The starting design was an 80-residue helical minibinder set against a Bartonella target, the co-chaperone DjlA N-terminal domain-containing protein.

Target sequence, possibly a single domain: MFEGIANYFSRHNAVRKVAEDPATAAELLLLIHLGFADGEHSARETAVFSQIAEEQFNIPHEALPEVIKYLYDFGYETTTGQAAALFADMAPERRISLIENLMAIAAADRHIDADEVALIQRIAAILGVTPEEVVAARRRSV

Starting binder: SPPSLLDFLGEYPPADFLPAIREYVRRYGRQGRFALRMLAFIVRRGRLHIFAGDPRLARLMRAFARTYRAHRDEIEALAR

The predicted pose of the binder on its target:
Amino acid sequence: MFEGIANYFSRHNAVRKVAEDPATAAELLLLIHLGFADGEHSARETAVFSQIAEEQFNIPHEALPEVIKYLYDFGYETTTGQAAALFADMAPERRISLIENLMAIAAADRHIDADEVALIQRIAAILGVTPEEVVAARRRSV
Amino acid sequence: SPPSLLDFLGEYPPADFLPAIREYVRRYGRQGRFALRMLAFIVRRGRLHIFAGDPRLARLMRAFARTYRAHRDEIEALAR
Repeated sequence: MFEGIANYFSRHNAVRKVAEDPATAAELLLLIHLGFADGEHSARETAVFSQIAEEQFNIPHEALPEVIKYLYDFGYETTTGQAAALFADMAPERRISLIENLMAIAAADRHIDADEVALIQRIAAILGVTPEEVVAARRRSV
Repeated sequence: SPPSLLDFLGEYPPADFLPAIREYVRRYGRQGRFALRMLAFIVRRGRLHIFAGDPRLARLMRAFARTYRAHRDEIEALAR
């Protein structure tokens, strides 16, 4: 009984914190768009997303479904370009970290299809990340 | 990095939220516009309840929602 109520508030608090933090929201949205956009996602893609969200963004595991739903719905009103542009003015390390996380999602099923490569390359161009930096990020991720 | 939009608005009376939103967007650029889009989205989807666990943020969010409803076209333009 108390756990159901605690989980309710934990889920809403997590969504609120994501909603208050544009950089976190934008990165998680990009990861969802890459891995979940066509309704074709796997247990491996979900596990990689969950690990990133929990370890890098401190989102409780029990809150992930609600956070994903919030960002998925918000994503219909926000372009990939709008989300990626937030990172163009950030430190190079932050921009490279984003690319590494995108590559980790794309590589989760041991297949990286051409559409995923094209999307990551478009994001890298928006970020001003060079082809050499993309190749380096790909090696670390794949 | 910028303060959250709701914390920024907390320094103003609710009657001054619209000019405060303009200043926030001017000051914080892309991140400010994205933060404004996210709060506007919450109002449009009727999801203010996610702030219920923090009474101060809930009050600020309700005042933001009132401002948004009164000035929707301008706020949407600012958030682009």

Binder helix 3 made most of the contacts, laying Phe34, Met38 and Phe41 around target Phe74, with arginines reaching polar groups nearby. Helices 4 and 5 met the target near its Arg16. All structures and binding effects here were computed, not measured, and may be mistaken. Each variant was compared with the parent, the best design up to that point.

## Variant 1: Arg45Lys

Binder Arg45, in helix 3, had no steady target contact. Carrying Arg45Lys, the binder was predicted to match the parent, which was retained. The lysine only grazed target Glu77, apparently adding little.

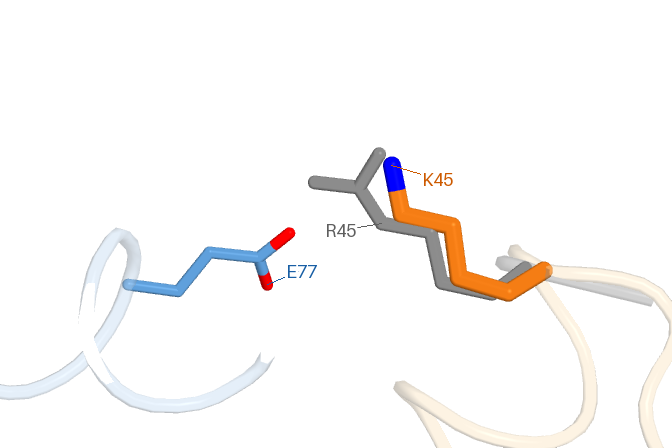
Arg45Lys beside target Glu77, with the old side chain gray, the new one orange and target residues blue. Each close-up shows one of several predicted models, with close polar atoms joined by dashes; the description keeps to bonds found in a majority of the models.

## Variant 2: Ile42Leu

Binder Ile42, also in helix 3, rested against target Tyr70. The modelled interface with Ile42Leu was about as good as the parent's, and the change was not kept. Leucine, similarly sized and nonpolar, preserved that contact.

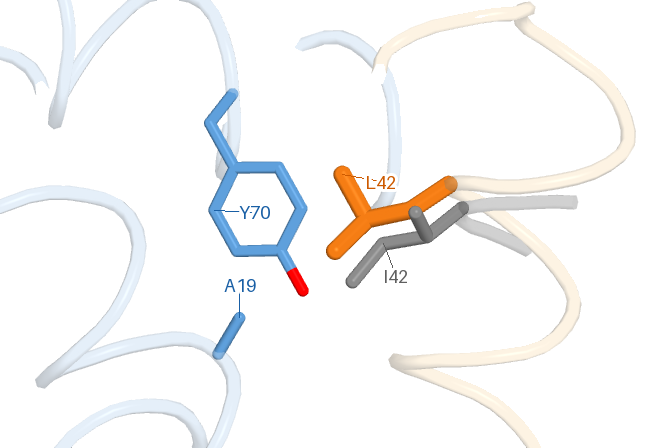
Ile42Leu near target Ala19 and Tyr70.

## Variant 3: Ile42Lys

Ile42Lys put a charge at the same position against target Tyr70. It was predicted to reduce affinity sharply and was dropped. No reliable bound arrangement emerged, perhaps because partly burying a charge is costly.

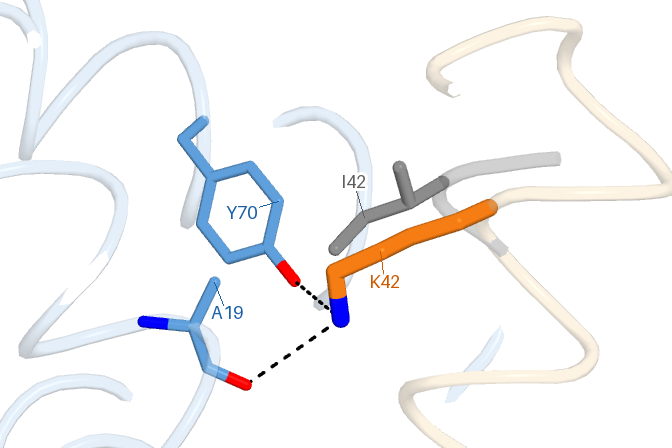
Ile42Lys near target Ala19 and Tyr70.

## Variant 4: Phe41Ile

Binder Phe41 lay against target Tyr70, Asp73, Phe74 and Glu77. The Phe41Ile variant was expected to bind less tightly than the parent and was discarded. Isoleucine reached only Phe74 and Glu77, suggesting that a broad ring spanned this surface better.

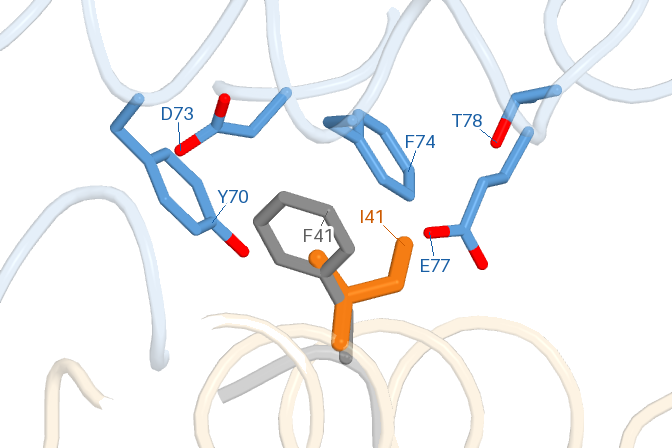
Phe41Ile among target Tyr70, Asp73, Phe74 and Glu77.

## Variant 5: Arg37Ile, Phe41Arg, Phe51Tyr

Arg37Ile replaced a helix 3 residue that touched target Phe74 and hydrogen-bonded to Thr78, Gln82 and the Glu77 backbone. Phe41Arg replaced the ring beside target Tyr70, and Phe51Tyr altered a helix 4 ring against target Arg16 and Glu20. The variant came out far behind the parent in prediction and was dropped. It could not be placed confidently, and no single change could be blamed.

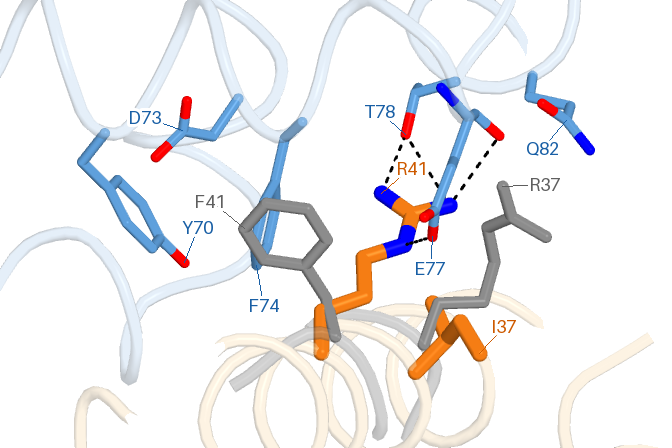
Phe41Arg and Arg37Ile with target Tyr70, Phe74, Glu77 and Thr78.

## Variant 6: Ser4Thr

Binder Ser4, in the N-terminal loop, brushed target Glu20. Ser4Thr gave a stronger predicted binder and became the parent. Threonine settled against Glu20, probably because its extra methyl group added packing surface while the residue stayed polar.

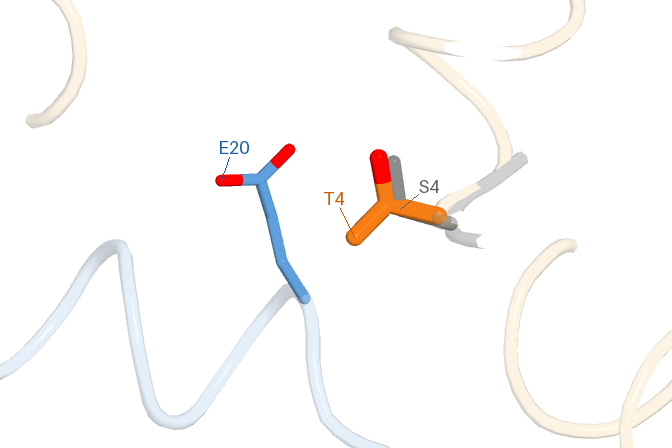
Ser4Thr beside target Glu20.

## Variant 7: Leu6Phe, Arg37Lys, Arg45Trp

In this parent, binder Leu6 in helix 1 grazed target Glu20, Arg37 leaned on target Phe74, and Arg45 formed a salt bridge with target Asp73. With Leu6Phe, Arg37Lys and Arg45Trp, the binder was predicted to underperform the parent greatly and was set aside. No dependable complex was available to explain why.

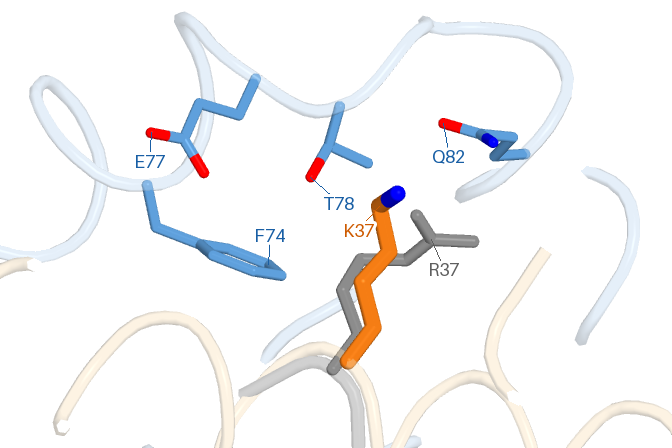
Arg37Lys with target Phe74, Glu77, Thr78 and Gln82.

## Variant 8: Asp16Asn

Binder Asp16 sat in a loop without lasting target contact. Asp16Asn left the computed interface about equal to the parent's and was not adopted. Asparagine found no partner either, which likely explains why losing the charge mattered little.

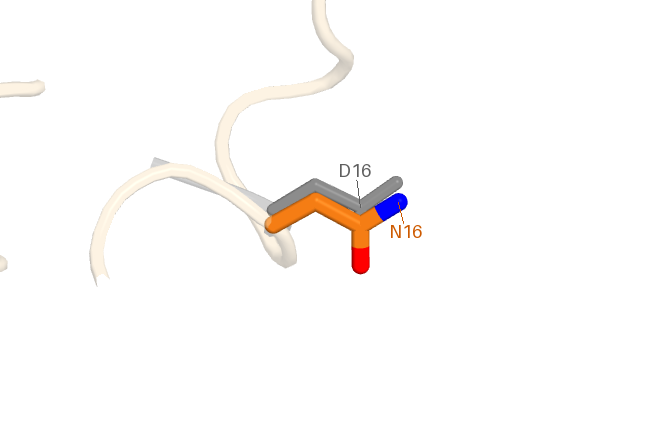
Asp16Asn, with no target residue close enough to draw.

## Variant 9: Arg45His

Arg45His replaced the binder arginine paired with target Asp73. The prediction classed it as strongly affinity-reducing, so the parent stayed. Histidine hydrogen-bonded to target Glu77 instead, while binder Arg30 and Arg37 lost their packing against target Ala85 and Phe74, respectively. The cost may have reflected these combined losses in this parent more than histidine itself.

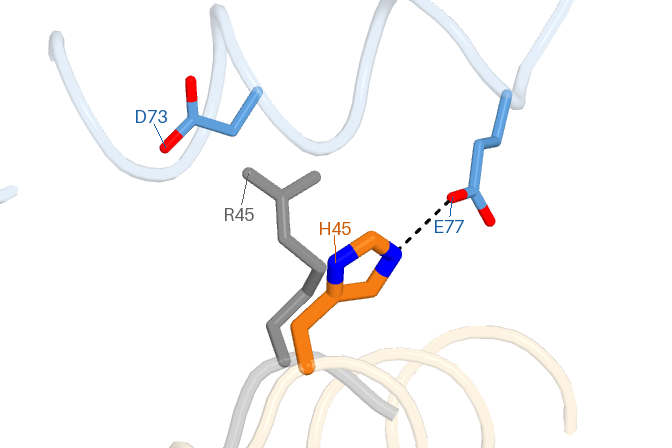
Arg45His beside target Asp73 and Glu77.

## Variant 10: Gly10Ala, Phe34Ala, Gly53Asp

Binder Phe34 filled a pocket of target Pro22, Ala26, Phe74, Thr78, Ala83 and Leu86. Binder Gly10, in helix 1, had no steady contact, and loop residue Gly53 skimmed target Phe9. The variant with Gly10Ala, Phe34Ala and Gly53Asp was expected to bind far less tightly and was dropped. Ala34 reached only target Pro22 and Leu86, while Asp53 met target Phe9 and formed a salt bridge with Arg16. Emptying the pocket plausibly outweighed those gains, though that change was not isolated.

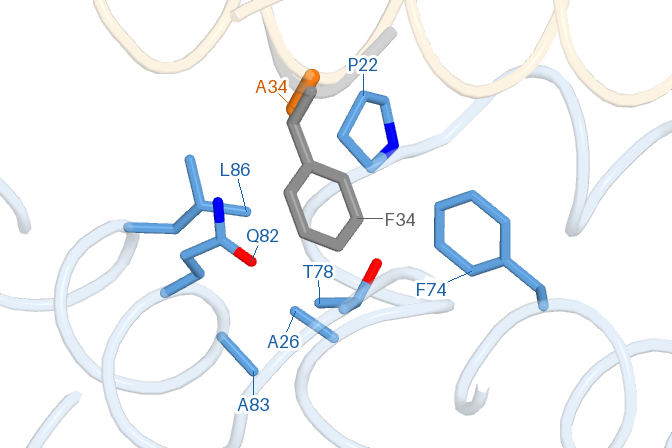
Phe34Ala among target Pro22, Ala26, Phe74 and Leu86.

## Variant 11: Ile42Leu

Ile42Leu, beside target Tyr70, was repeated with binder Thr4 present. It came out level with the parent in prediction and was not kept. Leucine again held Tyr70, suggesting that side-chain branching mattered little here.

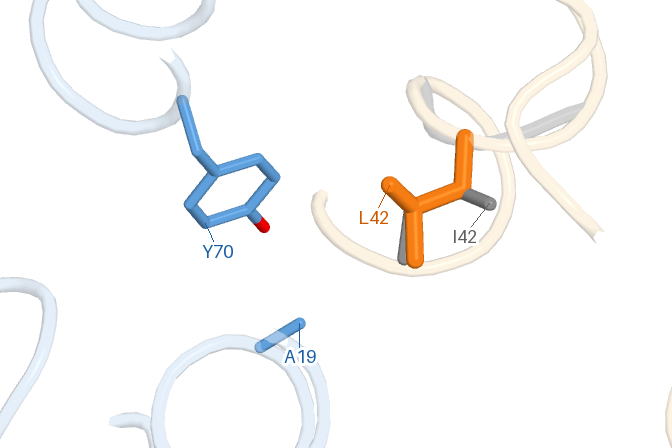
Ile42Leu with target Ala19 and Tyr70.

## Variant 12: Ala52Glu

Binder Ala52, in helix 4, had no consistent target partner. Ala52Glu made a stronger predicted binder and was carried forward. The longer, polar side chain hydrogen-bonded to target Tyr8, probably helping by extending the interface.

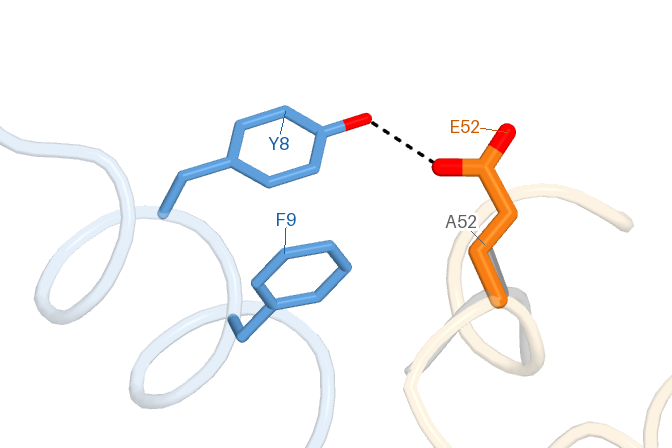
Ala52Glu near target Tyr8 and Phe9.

## Variant 13: Phe41Glu

Binder Phe41 still covered target Tyr70, Asp73, Phe74 and Glu77. Carrying Phe41Glu, the binder fell far short of the parent in predicted binding and was discarded. Its placement became uncertain, likely because aromatic packing gave way to a negative charge beside acidic target residues.

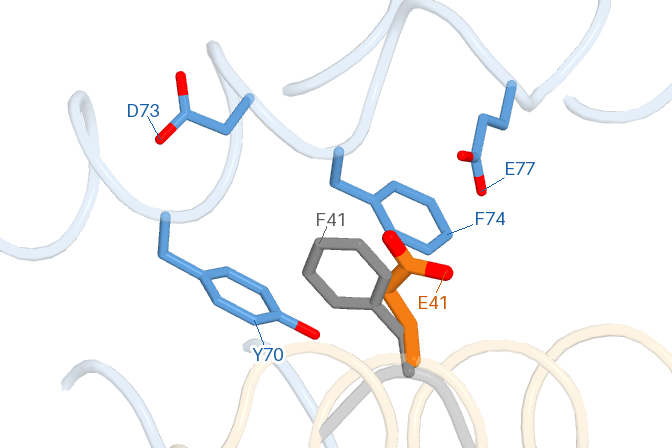
Phe41Glu among target Tyr70, Asp73, Phe74 and Glu77.

## Variant 14: Phe34Trp

Phe34Trp enlarged the binder ring enclosed by target Pro22, Ala26, Phe74, Thr78 and Leu86. The modelled interface was far worse than the parent's, and the change was rejected. Tryptophan kept those neighbours and added target Gln82 and Ala83, so contacts alone did not explain the result. The larger ring may have strained the fit.

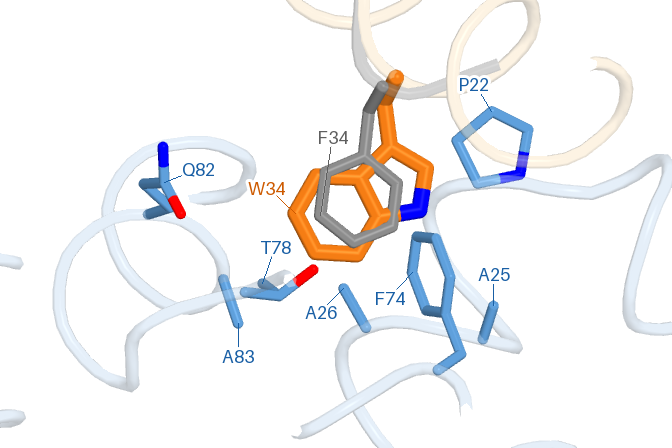
Phe34Trp among target Pro22, Phe74, Gln82 and Ala83.

## Variant 15: Arg45His

Arg45His was repeated in the parent containing Glu52, where binder Arg45 paired with target Glu77. It was predicted to be affinity-neutral and was not adopted. A hydrogen bond replaced the salt bridge to Glu77 with nothing lost elsewhere, which may explain the difference from variant 9.

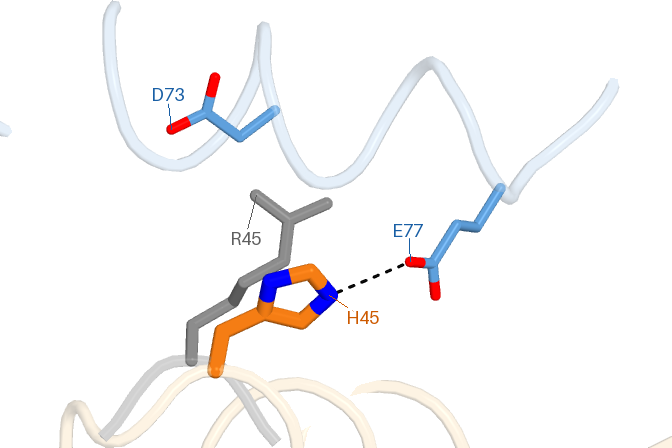
Arg45His with target Asp73 and Glu77.

## Variant 16: Gln31Glu, Phe34Glu, Met61Ala

Binder Gln31, in helix 3, lightly touched target Pro22, Leu86 and Met90. Binder Phe34 occupied its pocket, and Met61 in helix 5 had no steady contact. With Gln31Glu, Phe34Glu and Met61Ala, binding was expected to be much weaker, and the parent stayed. No trustworthy arrangement emerged. A charge in the largely nonpolar pocket was a plausible cause, though the other changes may have contributed.

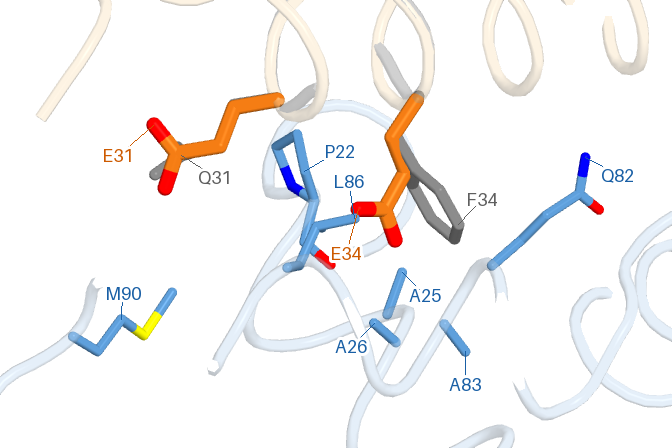
Phe34Glu and Gln31Glu laid onto the earlier design's pose, near target Pro22, Leu86 and Met90.

## Variant 17: Met38Gln, Arg45His, Arg56Glu

Binder Met38 nestled against target Ala19, Pro22, Ala25 and Phe74. Binder Arg45 paired with target Glu77, while Arg56 in helix 5 had no steady partner. Together, Met38Gln, Arg45His and Arg56Glu came out ahead in prediction, and all were kept.

Gln38 retained packing against target Ala19 and Phe74 and hydrogen-bonded to Tyr70 and the backbone of Val18 and Ala19. Binder His45 hydrogen-bonded to target Glu77, Glu56 remained unengaged, and Arg47 gained a salt bridge with target Asp73. Because Arg45His alone had been neutral in this parent, glutamine's amide was a likely contributor, but its effect could not be separated from that of Arg56Glu or the combination.

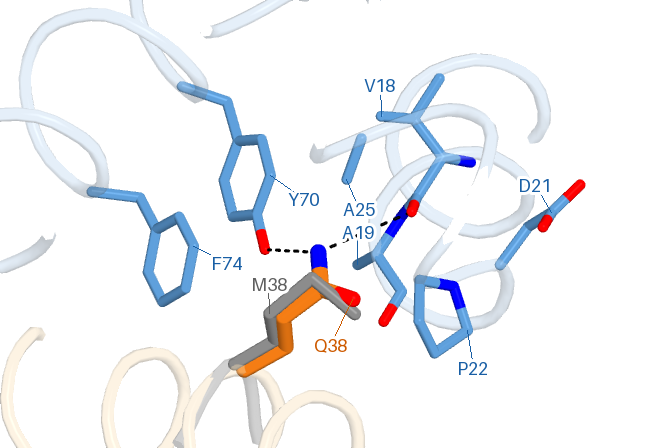
Met38Gln among target Val18, Ala19, Tyr70 and Phe74.

## Variant 18: Ile42Phe

Binder Ile42 now only brushed target Ala19 and Tyr70. Ile42Phe gave a much weaker predicted binder and was dropped. The ring pressed against both and reached target Val15, but binder Gln38 lost its bond to target Val18, and binder Phe34 and Phe51 lost touch with target Thr78 and Glu20, respectively. The extra bulk probably shifted the interface.

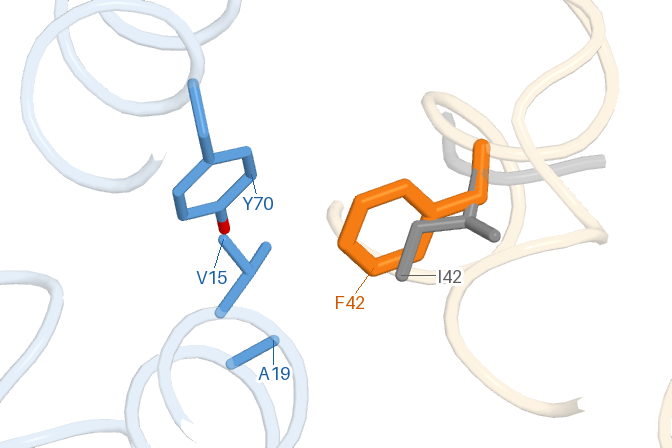
Ile42Phe near target Val15, Ala19 and Tyr70.

## Variant 19: Phe34Trp, Arg37Ser, Gly53Asn

Binder Phe34 sat in its pocket, Arg37 engaged target Phe74, Glu77 and Thr78, and binder Gly53 skimmed target Phe9 and Asn13. Carrying Phe34Trp, Arg37Ser and Gly53Asn, the binder was predicted to underperform the parent by a wide margin and was discarded. Trp34 added target Ala25, and Asn53 met target Phe9 and hydrogen-bonded to Asn13, but Ser37 merely grazed target Phe74. Tryptophan, already unfavorable alone, and the loss of arginine's hydrogen bonds may both have mattered.

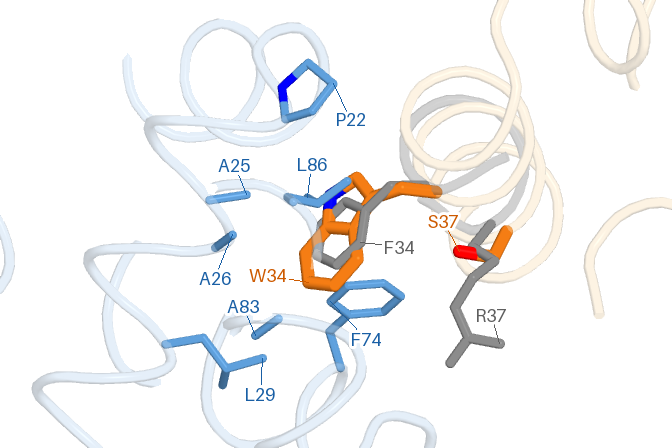
Phe34Trp and Arg37Ser among target Pro22, Ala25, Phe74 and Leu86.

## The resulting design

The best design was variant 17, carrying Ser4Thr, Met38Gln, Arg45His, Ala52Glu and Arg56Glu. Its predicted binding was far better than the start's, with a confidently modelled interface.

Final binder: SPPTLLDFLGEYPPADFLPAIREYVRRYGRQGRFALRQLAFIVRHGRLHIFEGDPELARLMRAFARTYRAHRDEIEALAR

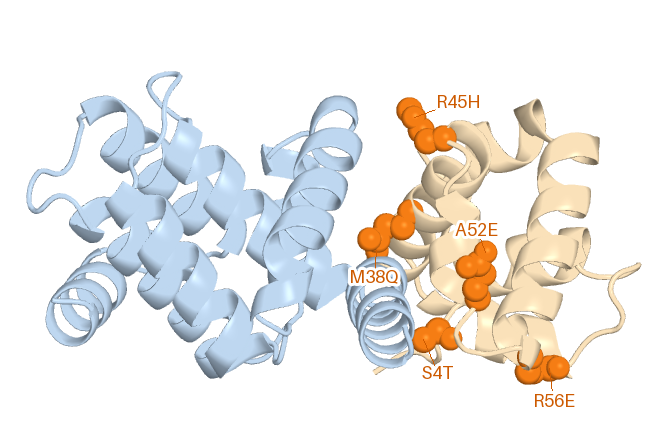
The final complex, with the target pale blue, the binder pale orange and side chains that differ from the start as orange spheres.

## What this target wants

The predictions favor a helix that presents phenylalanine at binder positions 34 and 41 around target Phe74, supported by the hydrogen bonds of binder Arg37 and Gln38, although positions 37 and 38 were never changed alone. Position 42 suits a medium aliphatic residue, isoleucine or leucine. Toward the edges, the predictions favor threonine at 4 against target Glu20 and glutamate at 52 reaching target Tyr8, while histidine's effect at 45 depends on the parent.

They disfavor a larger ring at 34, and probably a small or charged residue there, as well as isoleucine or an acid at 41 and lysine or an aromatic ring at 42. Added contacts looked most useful when they left the central fit undisturbed.